A single cysteine, the only one in its chain, sits on a helix among the hydrophobic and acidic side chains of this binding site. The target is a UspA domain-containing protein from Methanomicrobiales, and the binder is a 93-residue minibinder. All structures here are predictions, and computation rather than experiment decides whether a mutation helps binding, hurts it or leaves it alone.

Target sequence: MYKRILIGVDGSPESMKALRDAVRLAKLLNATLDLLFVIPPRIYAQCAEQDIVVHEKNGSATHTSLLQMEENELFDSIRAVTKEEGYEVAIHTRVGDAVEGLIEFSQSHGNDLIVVGSSGKGMAGRLILGSVSTGVVHQSQVTVLVVKPE

Starting binder: HRPYSRGERYTLIFFFKQLLRKAYGDEERQRRILKKLFLIIAEEYPVDSEELTRKQAERLRRAKTKEEYLEAVDEVAEEAHRIYEEMEEKARQ

Backbone model:
Amino acid sequence: MYKRILIGVDGSPESMKALRDAVRLAKLLNATLDLLFVIPPRIYAQCAEQDIVVHEKNGSATHTSLLQMEENELFDSIRAVTKEEGYEVAIHTRVGDAVEGLIEFSQSHGNDLIVVGSSGKGMAGRLILGSVSTGVVHQSQVTVLVVKPE
Amino acid sequence: HRPYSRGERYTLIFFFKQLLRKAYGDEERQRRILKKLFLIIAEEYPVDSEELTRKQAERLRRAKTKEEYLEAVDEVAEEAHRIYEEMEEKARQ
Repeated sequence: MYKRILIGVDGSPESMKALRDAVRLAKLLNATLDLLFVIPPRIYAQCAEQDIVVHEKNGSATHTSLLQMEENELFDSIRAVTKEEGYEVAIHTRVGDAVEGLIEFSQSHGNDLIVVGSSGKGMAGRLILGSVSTGVVHQSQVTVLVVKPE
Repeated sequence: HRPYSRGERYTLIFFFKQLLRKAYGDEERQRRILKKLFLIIAEEYPVDSEELTRKQAERLRRAKTKEEYLEAVDEVAEEAHRIYEEMEEKARQ
């Protein structure tokens, strides 16, 4: 069964629900769980001019500075979910396109399941697949679980 | 210039919220951060970014403790989300 699960998070309520489901699933399966927070380049550019983040040659030093600033505060909502379940998750960040980031991460880390949220509700409460979930479903070579909103 | 997606907006507001949290006690930095946030929103939707900046800066200034300040920062983030939701709804009409 699945042994290495990847969860993609962007801070939306849909992605947080997907995180909760992924943590619970990883516990049930005795699987590892990797979390990837992909920062869109346009958002990274807006934030890099201030007190937060400059891209670094090793790919993580500036994100570490932002995380070091108040790392627990920056990802407090994520850590609250994992702490509540008693399950530790490695949080990774990347700057780039979310679909490409999730696919490339899964290939390089050997994840055999990718979990993503939907884009929320459309008209009349129908589920709408967003660009990330649609793109990951189309491009992934491993199983994708799309978590419906509540 | 395409509009930010829903996910991009959540990430944007998440990071500006963290910037404001760091700016406790620094009113000039607070104003600069708020101005940038509302100018970004104003690029997509017809909002008065100067009025929004002034109003939200006053909300932050009213806080007497760090706890009240952090709550006010949460309220700024909620307001930014409401603006996006209202303007998206109007654009669909």

The starting design, which is the first incumbent, lays helix 1 across the target's Phe37, Ile39, Ile43, Cys47 and Leu74. Its N-terminal loop lies by the target's Arg42, and helix 2 reaches Gln46 and Glu49. All mutations are in the binder, and each variant is made from the incumbent and compared with it.

Q18R leaves computed binding about where it was. The binder's Gln18, on helix 1, rests against the target's Leu74, whereas arginine forms a salt bridge with Glu73. The charge suits this acidic stretch, but the exchange brings no net gain and is not kept.

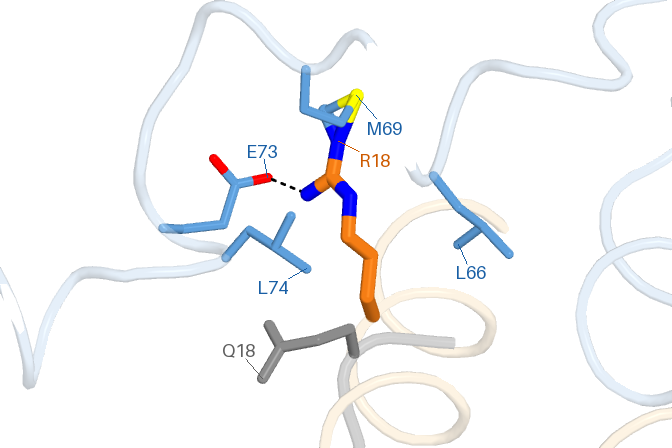
Q18R near the target's Leu66, Met69, Glu73 and Leu74, with the old side chain gray, the new one orange and target residues blue, as in all close-ups. Here and below, any dashes link polar atoms that lie close in one sampled model; only those that persist from model to model count as bonds in the text.

R2D with Q18W is about as likely to bind as the incumbent, by the model. Aspartate in the N-terminal loop removes a positive charge beside the target's Arg42 and preserves the backbone hydrogen bond to it, though the packing goes. Tryptophan leaves the target's Leu74 for Leu66 and Met69, and the pose shifts. Neither mutation is carried forward.

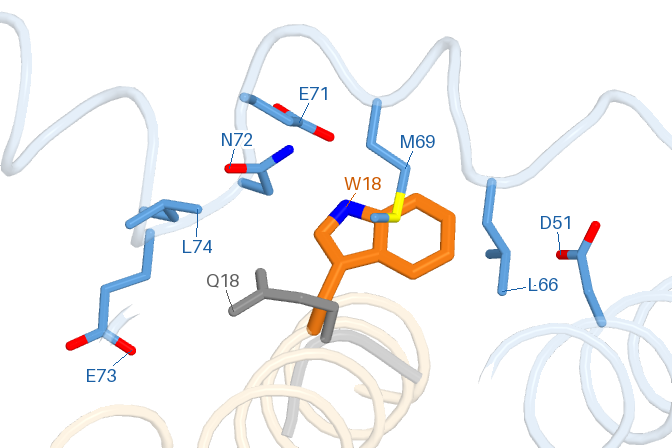
Q18W among the target's Leu66, Met69, Glu73 and Leu74.

With F15D, computed binding goes down sharply. The binder's Phe15, in the middle of helix 1, touches the target's Phe37, Ile39, Ile43, Cys47, Leu66 and Leu74. Aspartate retains only Cys47, and the binder moves. The likely cost is losing hydrophobic packing while placing a charge where it is poorly solvated.

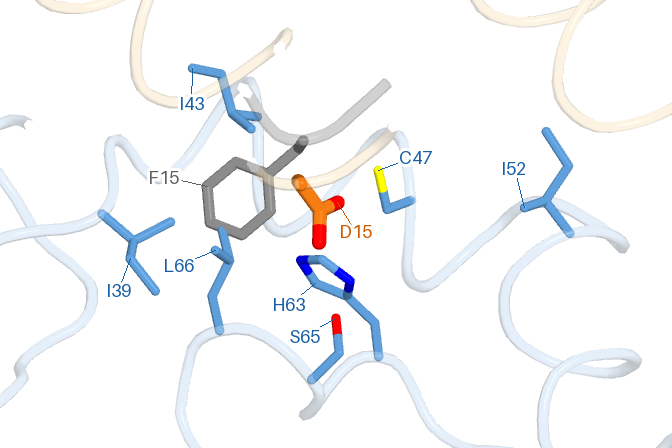
F15D with the target's Ile39, Ile43, Cys47 and Leu66.

R6A and K22R together make no real difference to computed binding. Alanine at the start of helix 1 gives up a salt bridge to the target's Glu14 and a hydrogen bond to the Ser119 backbone. Arginine at 22 stays on the target's Met69 and adds a salt bridge to Glu73. The effects may cancel, or both may be small, and the incumbent stands.

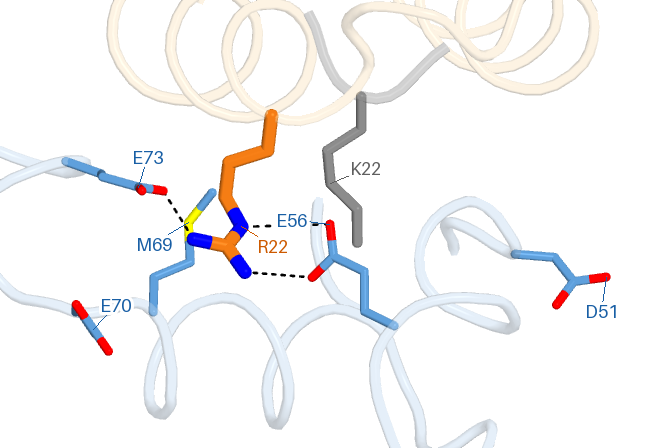
K22R beside the target's Met69, Glu70 and Glu73.

By the model, Y4F is no more or less likely to bind. Both rings pack from the N-terminal loop against the target's Arg42 and Ile43, which suggests the hydroxyl is dispensable. Tyrosine stays.

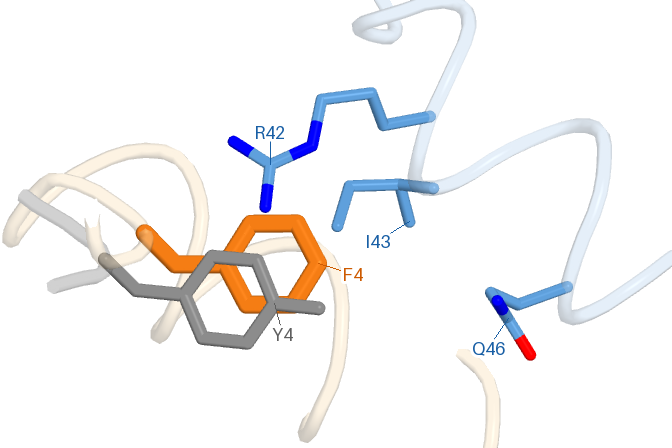
Y4F next to the target's Arg42, Ile43 and Gln46.

Computed binding goes down when E8D is combined with T11L, both on helix 1. The shorter aspartate still touches the target's Ile43 but loses Pro40 and the salt bridge to Arg42. Leucine maintains threonine's packing but has no hydroxyl, and the hydrogen bond to the target's Asp10 backbone disappears. Either loss could be responsible.

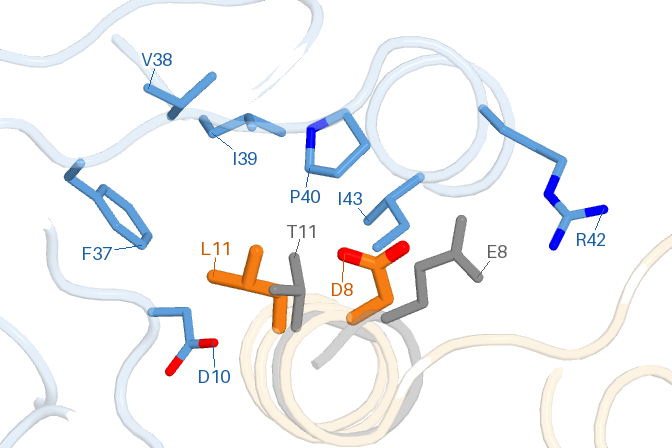
E8D and T11L with the target's Asp10, Phe37, Pro40, Arg42 and Ile43.

The G7E and E8K variant is less likely to bind, by the model. Glutamate replaces a helix 1 glycine that only grazes the target's Asp10, pressing one acid against another. Lysine at 8 keeps the target's Pro40 but loses Ile43 and the Arg42 salt bridge. The pose shifts, and the binder's Arg2 lets go of Arg42. Like-charge repulsion is plausible at both positions, though their effects cannot be separated.

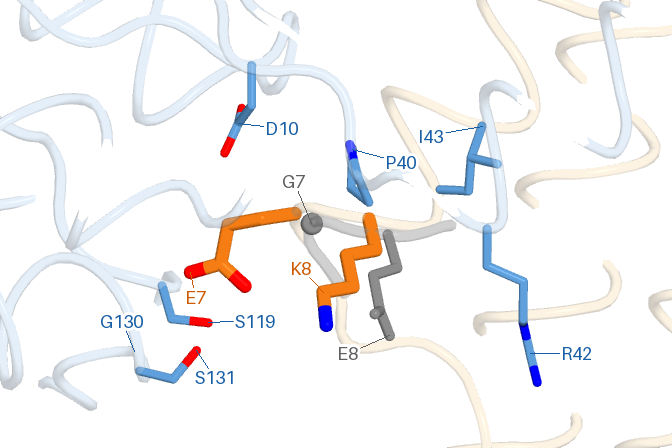
G7E and E8K near the target's Asp10, Pro40, Arg42 and Ile43.

Computed binding holds steady with K36F. On helix 2, a salt bridge to the target's Glu49 gives way to ring packing against Gln46 and Gln50. The binder's Glu8 also loses its bridge to Arg42, so neither ion pair looks essential. The mutation is set aside.

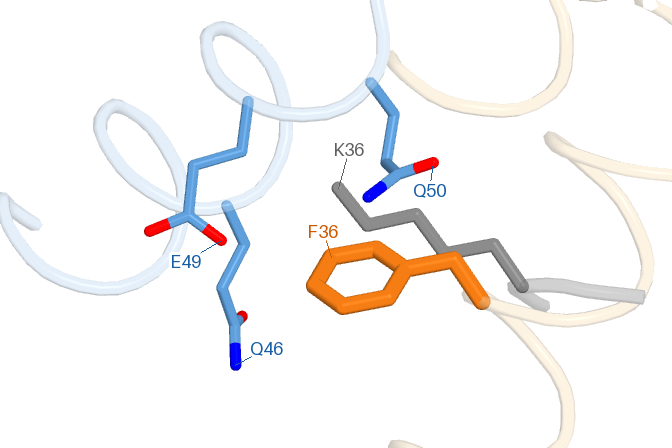
K36F beside the target's Gln46, Glu49 and Gln50.

S5D with F14L sends computed binding up, and this variant becomes the incumbent. Serine in the N-terminal loop has no stable partner, while aspartate accepts a hydrogen bond from the target's Ser131. Leucine on helix 1 retains the target's Phe37 and Leu74 and swaps Phe75 for Glu73. The pose shifts, and the binder's Lys17 forms a salt bridge with Glu73. The smaller side chain may let the helix settle better, but the gain belongs to the pair.

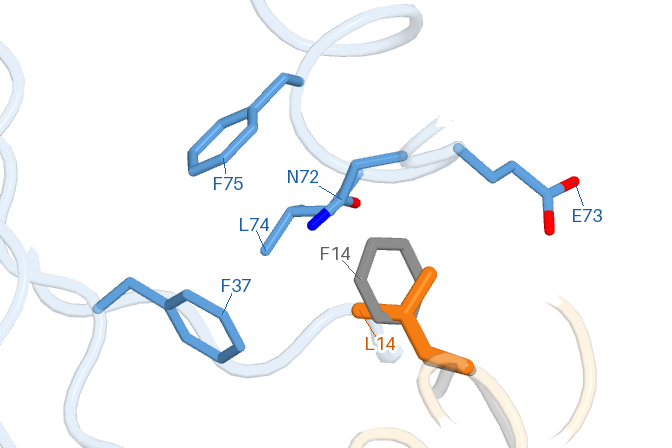
F14L among the target's Phe37, Glu73, Leu74 and Phe75.

F15L makes the design more likely to bind, by the model, and joins S5D and F14L in the incumbent. Leucine holds on to the target's Ile39 and Cys47 while giving up Phe37 and Leu66. Meanwhile the binder's Thr11 gains a backbone-to-backbone hydrogen bond with Asp10, its Lys17 packs against Glu73, and its Gln18 reaches Leu66. Taken with F15D, this suggests that the position needs a hydrophobic side chain, and that a compact one lets its neighbours fit better.

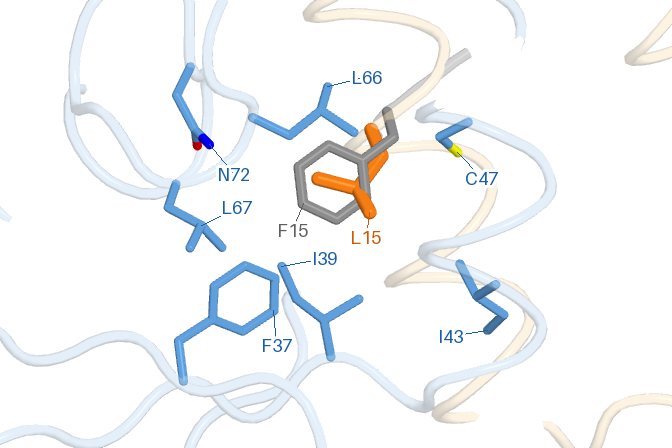
F15L with the target's Phe37, Ile39, Cys47 and Leu66.

Pairing L14K with K66E brings computed binding down. Lysine at 14 keeps the target's Leu74 and picks up Gly11, but leaves Phe37 and Glu73. On binder helix 4, glutamate at 66 abolishes a salt bridge to the target's Glu71. A charge by the hydrophobic patch could be to blame, as could an acid facing the acidic loop.

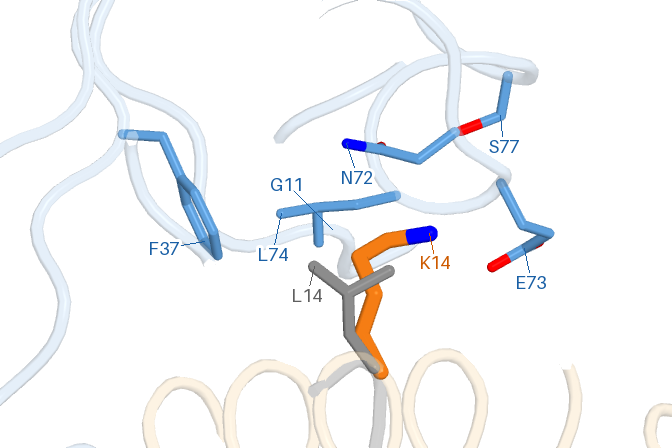
L14K near the target's Gly11, Phe37, Glu73 and Leu74.

For D5N with L14I, computed binding is essentially unchanged, and neither is adopted. Asparagine hydrogen-bonds to the target's Ser131, which the incumbent's Asp5 now only brushes. Isoleucine touches the target's Gly11 and Leu74, just as lysine does. Losing the Phe37 contact therefore seems tolerable, and any penalty from lysine at 14 more probably reflects its charge.

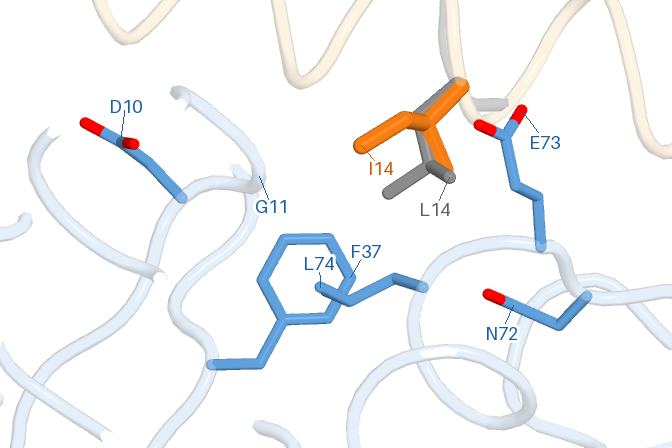
L14I with the target's Gly11, Phe37, Glu73 and Leu74.

F16L is as likely to bind as the incumbent, by the model. Phenylalanine and leucine both pack from helix 1 against the target's Cys47, so the ring appears unnecessary. With nothing gained, Phe16 remains.

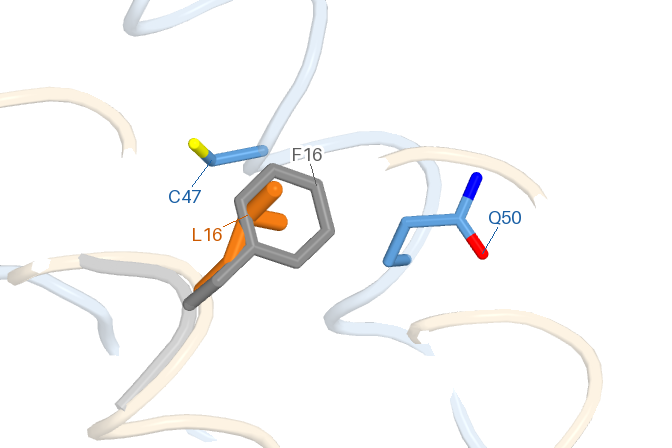
F16L beside the target's Cys47 and Gln50.

K17Y together with R29L is far less likely to bind, by the model. Tyrosine on helix 1 finds no lasting contact, whereas lysine packs and pairs with the target's Glu73. Leucine on helix 2 trades a salt bridge with the target's Asp51 for contact with Val54. The binder's Thr11 also loses its backbone-to-backbone bond. Removing two positive partners from an acidic surface probably explains the drop, though the share of each is unknown.

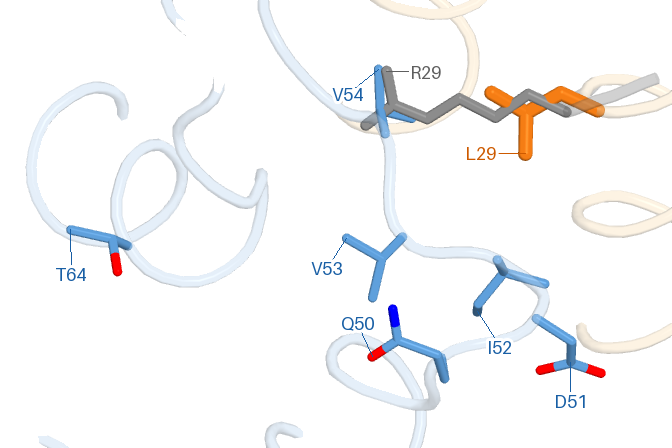
R29L near the target's Asp51, Ile52 and Val54.

F16I barely moves computed binding and is not retained. Isoleucine makes only a glancing contact with the target's Cys47, on which phenylalanine packs. As with leucine, a smaller hydrophobic residue seems adequate here.

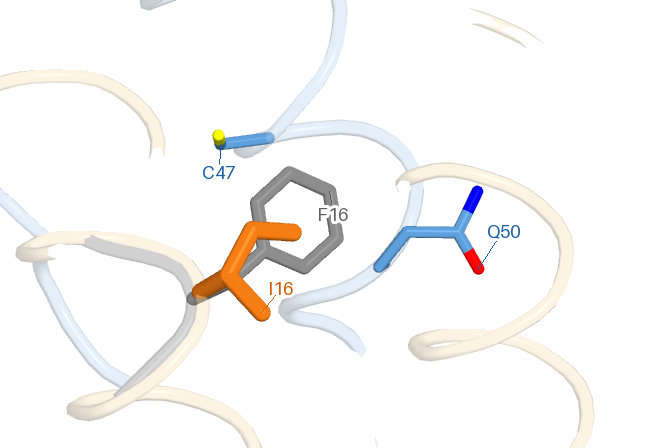
F16I next to the target's Cys47 and Gln50.

Computed binding goes down with R32Y. Arginine on helix 2 scarcely reaches the target's Gln50, while tyrosine packs against it, and the binder's Lys22 loses contact with Glu71. These contacts do not readily explain the decline, although removing a positive charge near the target's Glu49 and Asp51 might contribute.

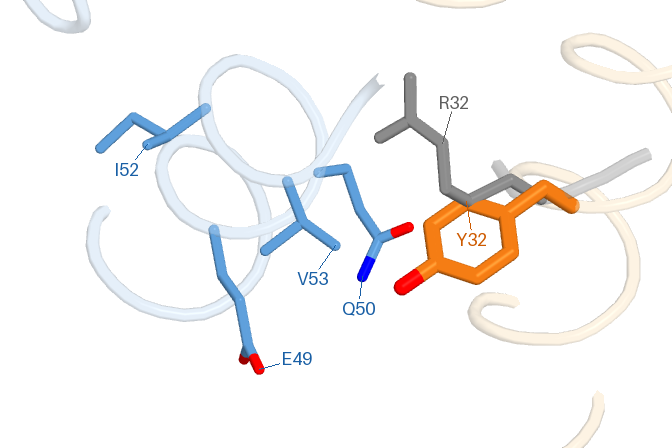
R32Y with the target's Glu49, Gln50 and Ile52.

R6K and F16Y together take computed binding a long way down. Lysine preserves the salt bridge to the target's Glu14 and adds a hydrogen bond to the Ser119 backbone. Tyrosine stays on the target's Cys47 and hydrogen-bonds to the Gln46 backbone. The binder's Thr11 again loses its backbone-to-backbone bond with Asp10, which may signal a less well seated helix, but the mostly favorable contacts leave so large a fall unexplained.

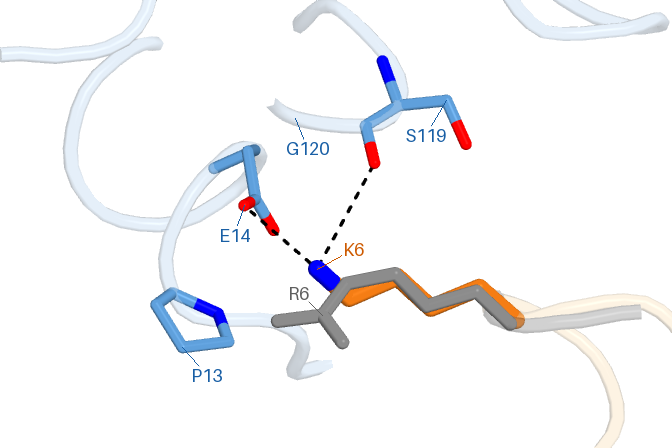
R6K beside the target's Pro13, Glu14 and Ser119.

The best design overall carries S5D, F14L and F15L. By the model it is far more likely to bind than the start, and its interface is predicted with confidence.

Final binder: HRPYDRGERYTLILLFKQLLRKAYGDEERQRRILKKLFLIIAEEYPVDSEELTRKQAERLRRAKTKEEYLEAVDEVAEEAHRIYEEMEEKARQ

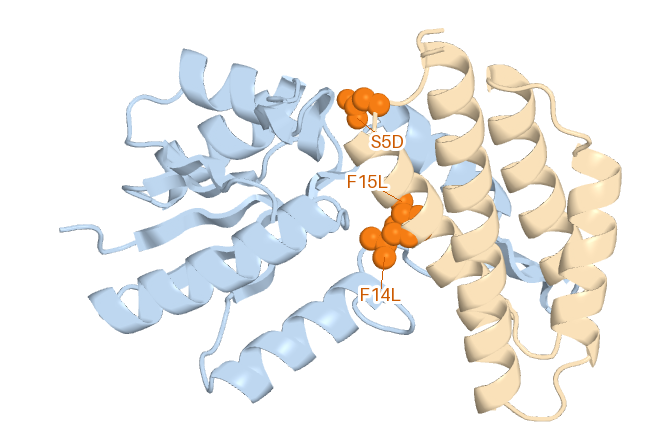
The final complex, with the target pale blue, the binder pale orange and side chains that differ from the start as orange spheres.

The predictions favor a binder whose helix 1 covers the target's Phe37, Ile39, Cys47 and Leu74 with medium-sized hydrophobic residues. Leucine suits binder positions 14 and 15, with the clearest evidence at 15, while position 16 accepts phenylalanine, leucine or isoleucine. The binder's Thr11 hydrogen-bonds to the target's Asp10 backbone and is worth keeping, along with Gly7 and Glu8 nearby. A ring at 4 covers the target's Arg42 and Ile43, and aspartate or asparagine at 5 can reach Ser131.

Around that core, the predictions favor keeping positive side chains toward the target's acids: binder Lys17 at Glu73, Arg29 at Asp51 and Lys66 at Glu71, though the evidence for each comes from a double mutation. They argue against aspartate at 15 and tyrosine at 32 and, less certainly, against a charge at 14, like-charge pairings at 7 and 8, and tyrosine at 16. An extra salt bridge or hydrogen bond does not by itself ensure better computed binding.